The target was a DUF3892 domain-containing protein from Corallococcus.

Target sequence: MAAYRITCVTKDDKKGKGYQTITTVGGVGWKKTVAEVLSAMKAKDTFYVEVGADRVEVIGYPTANPTFIRTAPDGTKDDNLLSLKTCP

Starting minibinder sequence: SNYGFSEFMLEKFYKSLFYIMLYLTKSKRDVRRLKRMAKRSSSREVIREVIRIARKHGLPRDFIRKLKNAKNISDVMHAAFDYWDEVKARQ

Co-folded model of the target and the binder:
């Protein structure tokens, strides 16, 4: 089981709006499609973004078509996943 | 196609639902009851309880309508996240 810090996203506006536009996420030394992230979550891997000193967990929405991921509600007002830089 | 939820993923979905309902209703008692039901009751019973709590606390009719149209727990989560995002955007 691993914990992955997401530092970048790639979006495709043809996929929908908001969180549904995210197609790929990445961090130091890794990049995964949303499908790969959902598969990793089934294997009990976790994904998060950093907000100051805090971690905001990312959750998966596997019953949608397209499937998507999003930040879990936890009290922060900011969408730190959608505001990340584009992956290289 | 439909991925379905693993037990691990569903736990995280329920955690988020409980957080949203606590925030919107300010009722620890109602959320505690909902948590117990999620462990031992059918999805339909859990959906019904979310609707009851939403009505009790006067949450918007549009939100309640989406809950009443839900066919499964995923629909409930979608409605709750959409409403949460609206509330967050107004702050």
């Amino acid at each position: 089981m691993a914990a992955y810090r997401i530092t970048c996203v790639t979006k495709d506006d043809k996929k929908g709006k908001g969180y549904q536009t995210i197609t790929t996420v990445g961090g130091v030394g890794w990049k995964k499609t949303v499908a790969e992230v959902l598969s990793a979550m089934k294997a009990k891997d976790t994904f998060y973004v950093e907000v100051g000193a805090d971690r905001v967990e990312v959750i998966g929405y596997p019953t949608a078509n397209p499937t998507f991921i999003r930040t879990a509600p936890d009290g922060t007002k900011d969408d730190n996943l959608l505001s990340l830089k584009t992956c290289p | 196609s439909n991925y379905g939820f693993s037990e691990f993923m569903l736990e995280k979905f329920y955690k988020s639902l409980f957080y949203i309902m606590l925030y919107l209703t300010k009722s620890k008692r109602d959320v505690r009851r909902l948590k117990r039901m999620a462990k031992r009751s059918s999805s339909r019973e859990v959906i019904r309880e979310v609707i009851r709590i939403a009505r009790k606390h006067g949450l918007p009719r549009d939100f309640i309508r989406k809950l009443k149209n839900a066919k499964n727990i995923s629909d409930v989560m979608h409605a709750a996240f959409d409403y949460w995002d609206e509330v967050k955007a107004r702050q």

All structures and binding changes described here were predicted by computation, and none was observed experimentally.

The first step, the binder mutation F81H, caused a large predicted loss of affinity. Phe81, in the binder's fifth helix, had rested against target residues Ile59, Tyr61, Arg70 and Pro73, whereas the variant could not be placed reliably on the target. The smaller, more polar imidazole probably suited this largely nonpolar patch poorly. The starting design remained the parent sequence.

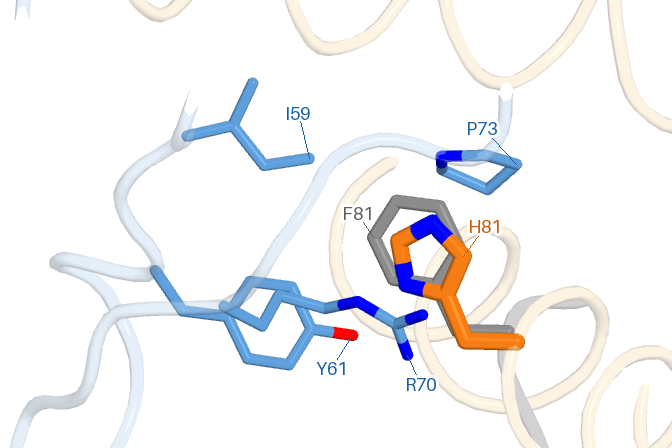
F81H laid onto the parent's pose, with the old side chain in gray, the new one in orange, and target Ile59, Tyr61, Arg70 and Pro73 in blue. Only one of the repeated predictions is pictured each time, with dashes for its possible hydrogen bonds; a bond that most other predictions lack is treated as absent in the text.

K12R left predicted affinity essentially unchanged. In the binder's first helix, Lys12 had formed a salt bridge with target Glu57 and touched Ile59. Arginine kept the salt bridge and exchanged the Ile59 contact for one with target Thr46. Either positive side chain apparently served, and lysine was retained.

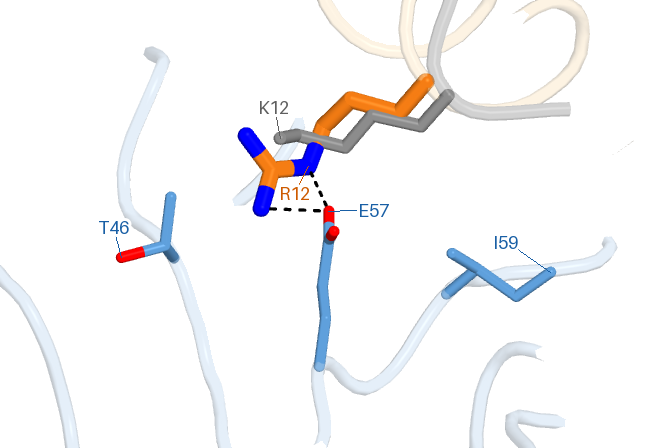
K12R beside target Thr46, Glu57 and Ile59.

With S16Y, predicted affinity decreased. Ser16, also in the binder's first helix, lay against target Pro73, and the tyrosine variant had no dependable binding arrangement. A bulky ring may not have fitted where the helix approached the target so closely, and the mutation was dropped.

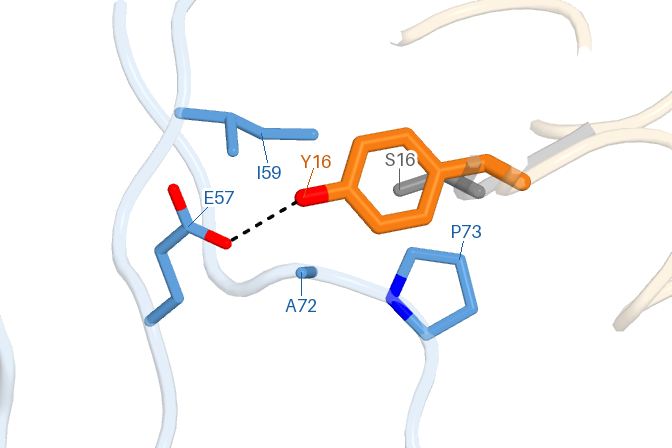
S16Y near target Glu57, Ile59, Ala72 and Pro73.

H78I produced a predicted gain. In the binder's fifth helix, His78 had contacted only target Tyr61; isoleucine met both Tyr61 and Phe68, although binder Phe13 lost its contact with target Gly60. A branched, nonpolar side chain plausibly complemented the two aromatic rings better than histidine did. This variant became the parent sequence.

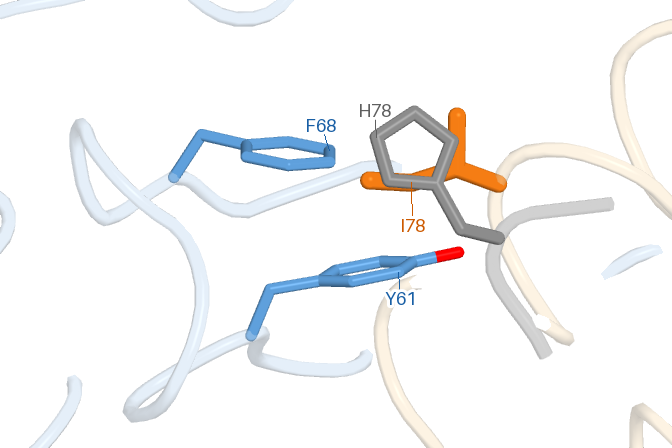
H78I with target Tyr61 and Phe68.

The double mutant F13H/W84I was predicted to bind far more weakly and was discarded. Binder Phe13, in the first helix, had touched target Tyr61, and binder Trp84, in the fifth, had covered target Pro73. The variant's position on the target was uncertain. One mutation added polarity and the other removed a broad ring, but their effects could not be separated.

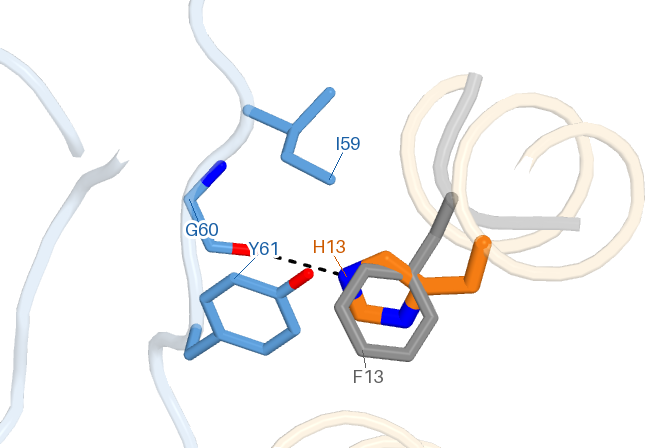
The F13H mutation of F13H/W84I, near target Ile59, Gly60 and Tyr61.

Predicted affinity was lower with F81I. The parent's phenylalanine spanned target Ile59, Tyr61, Arg70, Ala72 and Pro73, of which isoleucine reached only Arg70 and Pro73. The salt bridge from binder Asp85 to Arg70 also disappeared, while binder Asn72 gained hydrogen bonds to target Thr63 and binder Tyr19 gained a contact with target Gly75. Nonpolar character alone seemed insufficient without the reach of a ring, and Phe81 stayed.

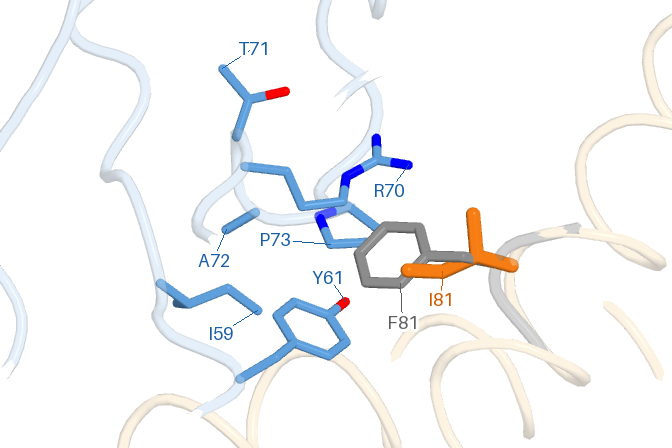
F81I among target Ile59, Tyr61, Arg70, Ala72 and Pro73.

M37L made no appreciable difference to predicted affinity. Neither methionine nor leucine at this site in the binder's second helix touched the target consistently, which probably explained the indifference. The parent sequence was kept.

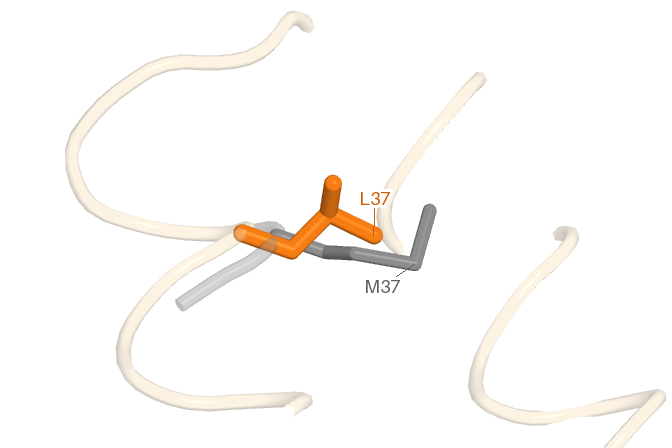
M37L, with no target residue close enough to be drawn.

Predicted affinity increased with W84Y/D85Y, both in the binder's fifth helix. Tyr84 preserved the tryptophan's contact with target Pro73. Tyr85 gave up the aspartate's salt bridge to target Arg70 and only grazed Arg70, Pro73 and Thr76. Elsewhere, binder Asn72 gained a hydrogen bond to the backbone of target Thr63, and binder Ser74 settled against target Thr63 and Ala64. The local contacts did not explain the gain, which may have reflected a shift in how the binder sat. Neither mutation could be credited alone, and both were carried forward.

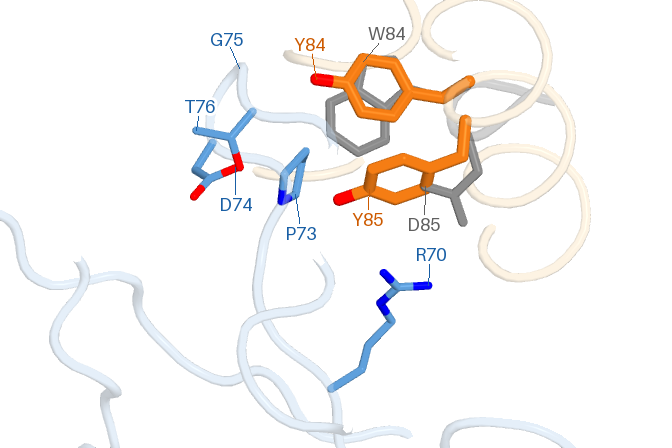
W84Y/D85Y beside target Arg70, Pro73 and Thr76.

F5L led to a predicted loss. Phe5, in the binder's N-terminal loop, had lain across target Pro62 and Thr63, but leucine reached only Pro62. Binder Asn72 and Ser74 also lost contacts with Thr63, and binder Ser6 parted from target Lys42. New contacts from binder Met9 and Phe13 around target Ile59 and Gly60 apparently did not compensate. The ring may have helped seat the binder against this target loop, so the mutation was not kept.

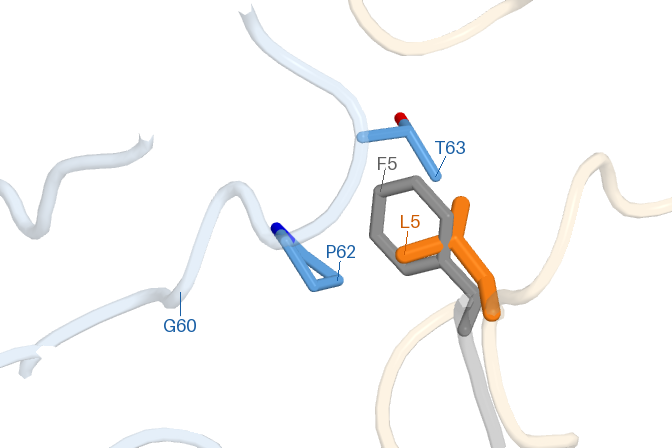
F5L near target Gly60, Pro62 and Thr63.

For K12M/F81E, predicted affinity fell sharply, and no reliable complex emerged. Methionine could not reproduce the salt bridge between binder Lys12 and target Glu57, while glutamate put a charge where binder Phe81 had covered target Ile59, Tyr61 and Pro73. The other substitutions at position 81 made the lost ring a likely contributor, but the cost of K12M alone remained unknown. Neither mutation was adopted.

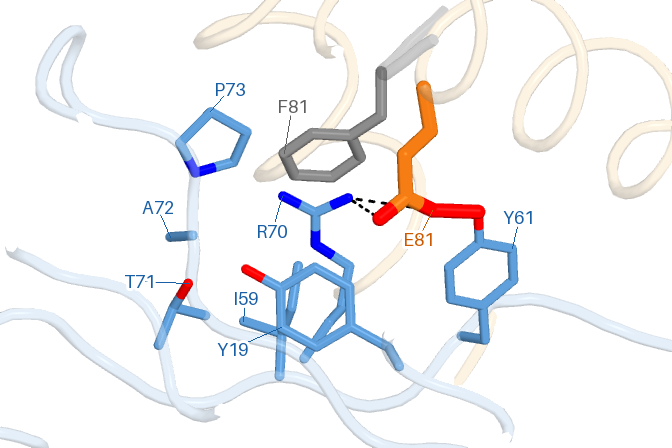
The F81E mutation of K12M/F81E, among target Ile59, Tyr61, Arg70 and Pro73.

The Y84N variant was predicted to bind much more weakly and was set aside. Binder Tyr84 had leaned on target Pro73, and with asparagine the binding arrangement became uncertain. Aromatic faces often pair well with proline rings, and a short polar amide probably could not provide the same cover.

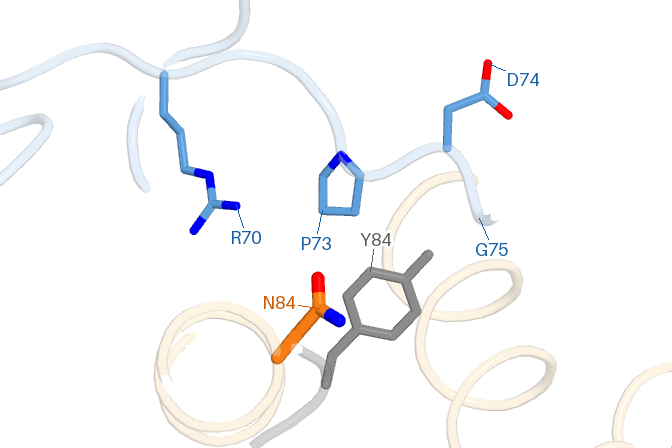
Y84N near target Arg70, Pro73, Asp74 and Gly75.

I20L gave a higher predicted affinity and became the new parent sequence. Both isomers, in the binder's first helix, contacted target Pro73. Elsewhere, binder Tyr85 gained a hydrogen bond to target Arg70, while binder Phe81 lost its contact with target Ala72. Leucine's different branching and greater helix preference may have improved the fit, although the unchanged local contact left the cause unclear.

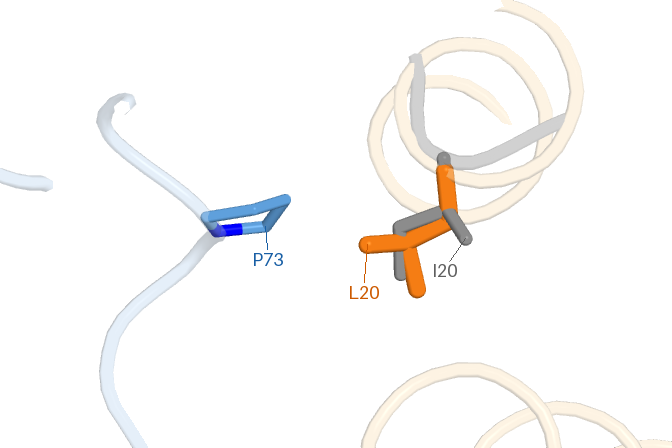
I20L against target Pro73.

F5L, applied to this updated parent, brought a large predicted loss and was again rejected. Binder Phe5 still bridged target Pro62 and Thr63, but this time the leucine variant could not be positioned with confidence. The same direction of change in both backgrounds supported a role for the aromatic ring.

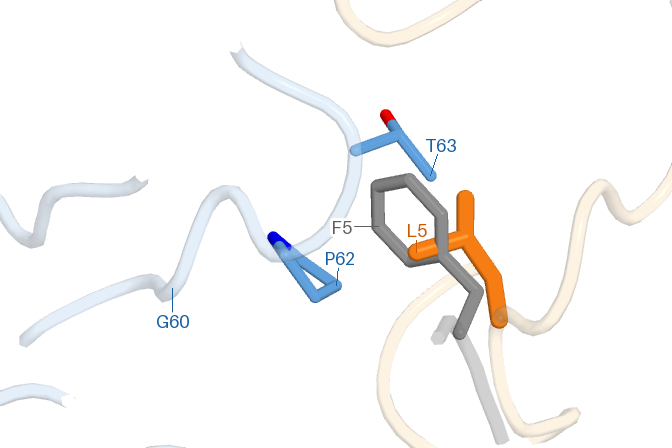
F5L in the updated parent, near target Gly60, Pro62 and Thr63.

With S16P, predicted affinity decreased steeply. Binder Ser16 had sat against target Pro73, and the variant lacked a well-defined placement. Proline cannot donate a backbone hydrogen bond and probably distorted the first helix. Together with S16Y, this suggested a need for a small residue compatible with a helix, and serine was retained.

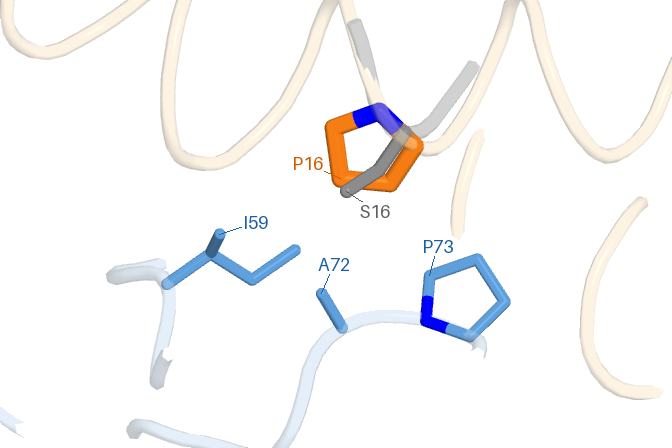
S16P laid onto the parent's pose, near target Ile59, Ala72 and Pro73.

Y84V resulted in much lower predicted affinity. Valine replaced the binder ring that had met target Pro73, and the modelled complex was unreliable. Since both polar asparagine and nonpolar valine fared poorly, size or aromatic shape seemed to matter here more than hydrophobicity alone. Tyr84 remained in the parent sequence.

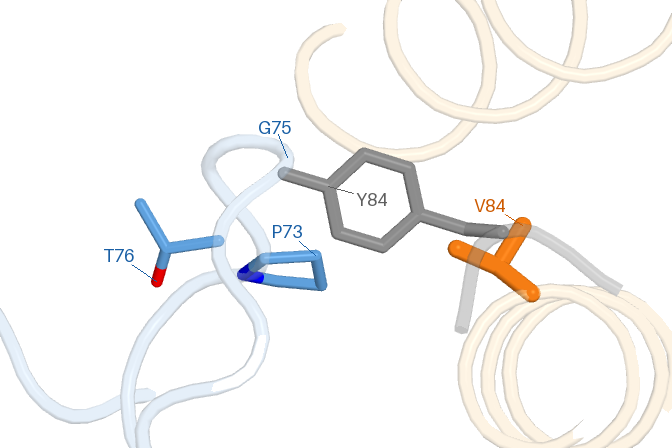
Y84V near target Pro73, Gly75 and Thr76.

The F81W variant was predicted to bind more tightly. In this parent, binder Phe81 touched target Tyr61, Arg70 and Pro73. Tryptophan kept the latter two contacts, added target Ala72 and formed a hydrogen bond to Tyr61, while binder Phe13 regained contact with target Ile59. The indole probably succeeded by combining a hydrogen-bond donor with a broad nonpolar face, which histidine, isoleucine and glutamate all lacked. The mutation was carried forward.

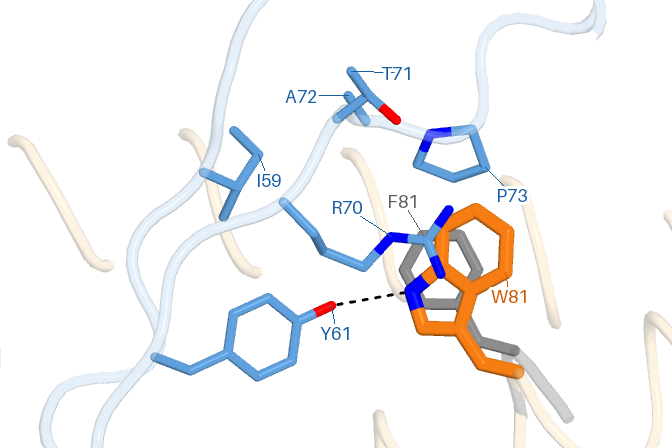
F81W among target Ile59, Tyr61, Arg70, Ala72 and Pro73.

A large predicted loss followed I78Y. Binder Ile78 had nestled against target Phe68, whereas the tyrosine variant found no dependable placement. Its long, rigid side chain may have crowded the site, which had favored compact isoleucine over histidine as well. The mutation was discarded.

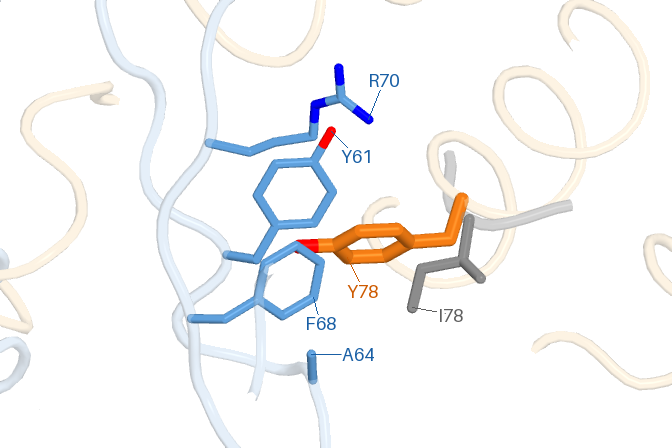
I78Y laid onto the parent's pose, near target Tyr61, Ala64, Phe68 and Arg70.

The best design carried I20L/H78I/W84Y/D85Y/F81W. Its predicted affinity was much higher than that of the starting design, and its interface was modelled with confidence.

Final sequence: SNYGFSEFMLEKFYKSLFYLMLYLTKSKRDVRRLKRMAKRSSSREVIREVIRIARKHGLPRDFIRKLKNAKNISDVMIAAWDYYYEVKARQ

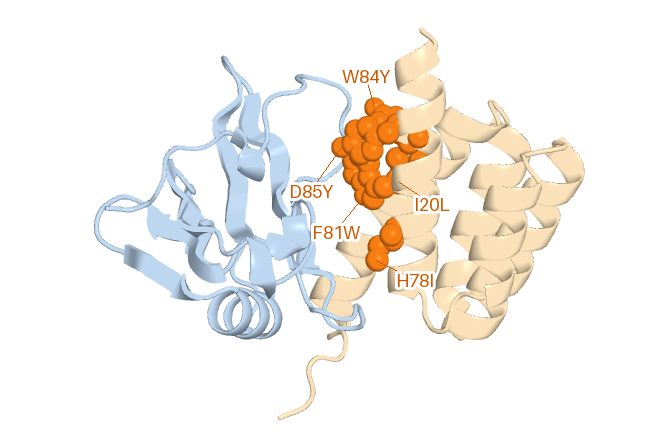
The final complex, with the target in pale blue, the binder in pale orange and the side chains that differ from the start as orange spheres.

Overall, the predictions favored a binder whose first and fifth helices covered the target surface around Ile59, Tyr61, Phe68 and Pro73. The preferred binder residues were a large aromatic at position 81, best as tryptophan hydrogen-bonded to target Tyr61; a compact nonpolar residue at 78 against target Phe68; and serine at 16 and leucine at 20 against target Pro73. An aromatic was also favored at 84, although Tyr84 made no steady target contact in the final model. Binder Phe5 held target Pro62 and Thr63, and either lysine or arginine at 12 paired with target Glu57. Binder Tyr85 supplied a hydrogen bond to target Arg70, and Phe13 lay against target Ile59 and Tyr61, but neither position was tested alone. The predictions disfavored smaller replacements for the rings at 5, 81 and 84, tyrosine at 16 or 78, and proline at 16 within the first helix.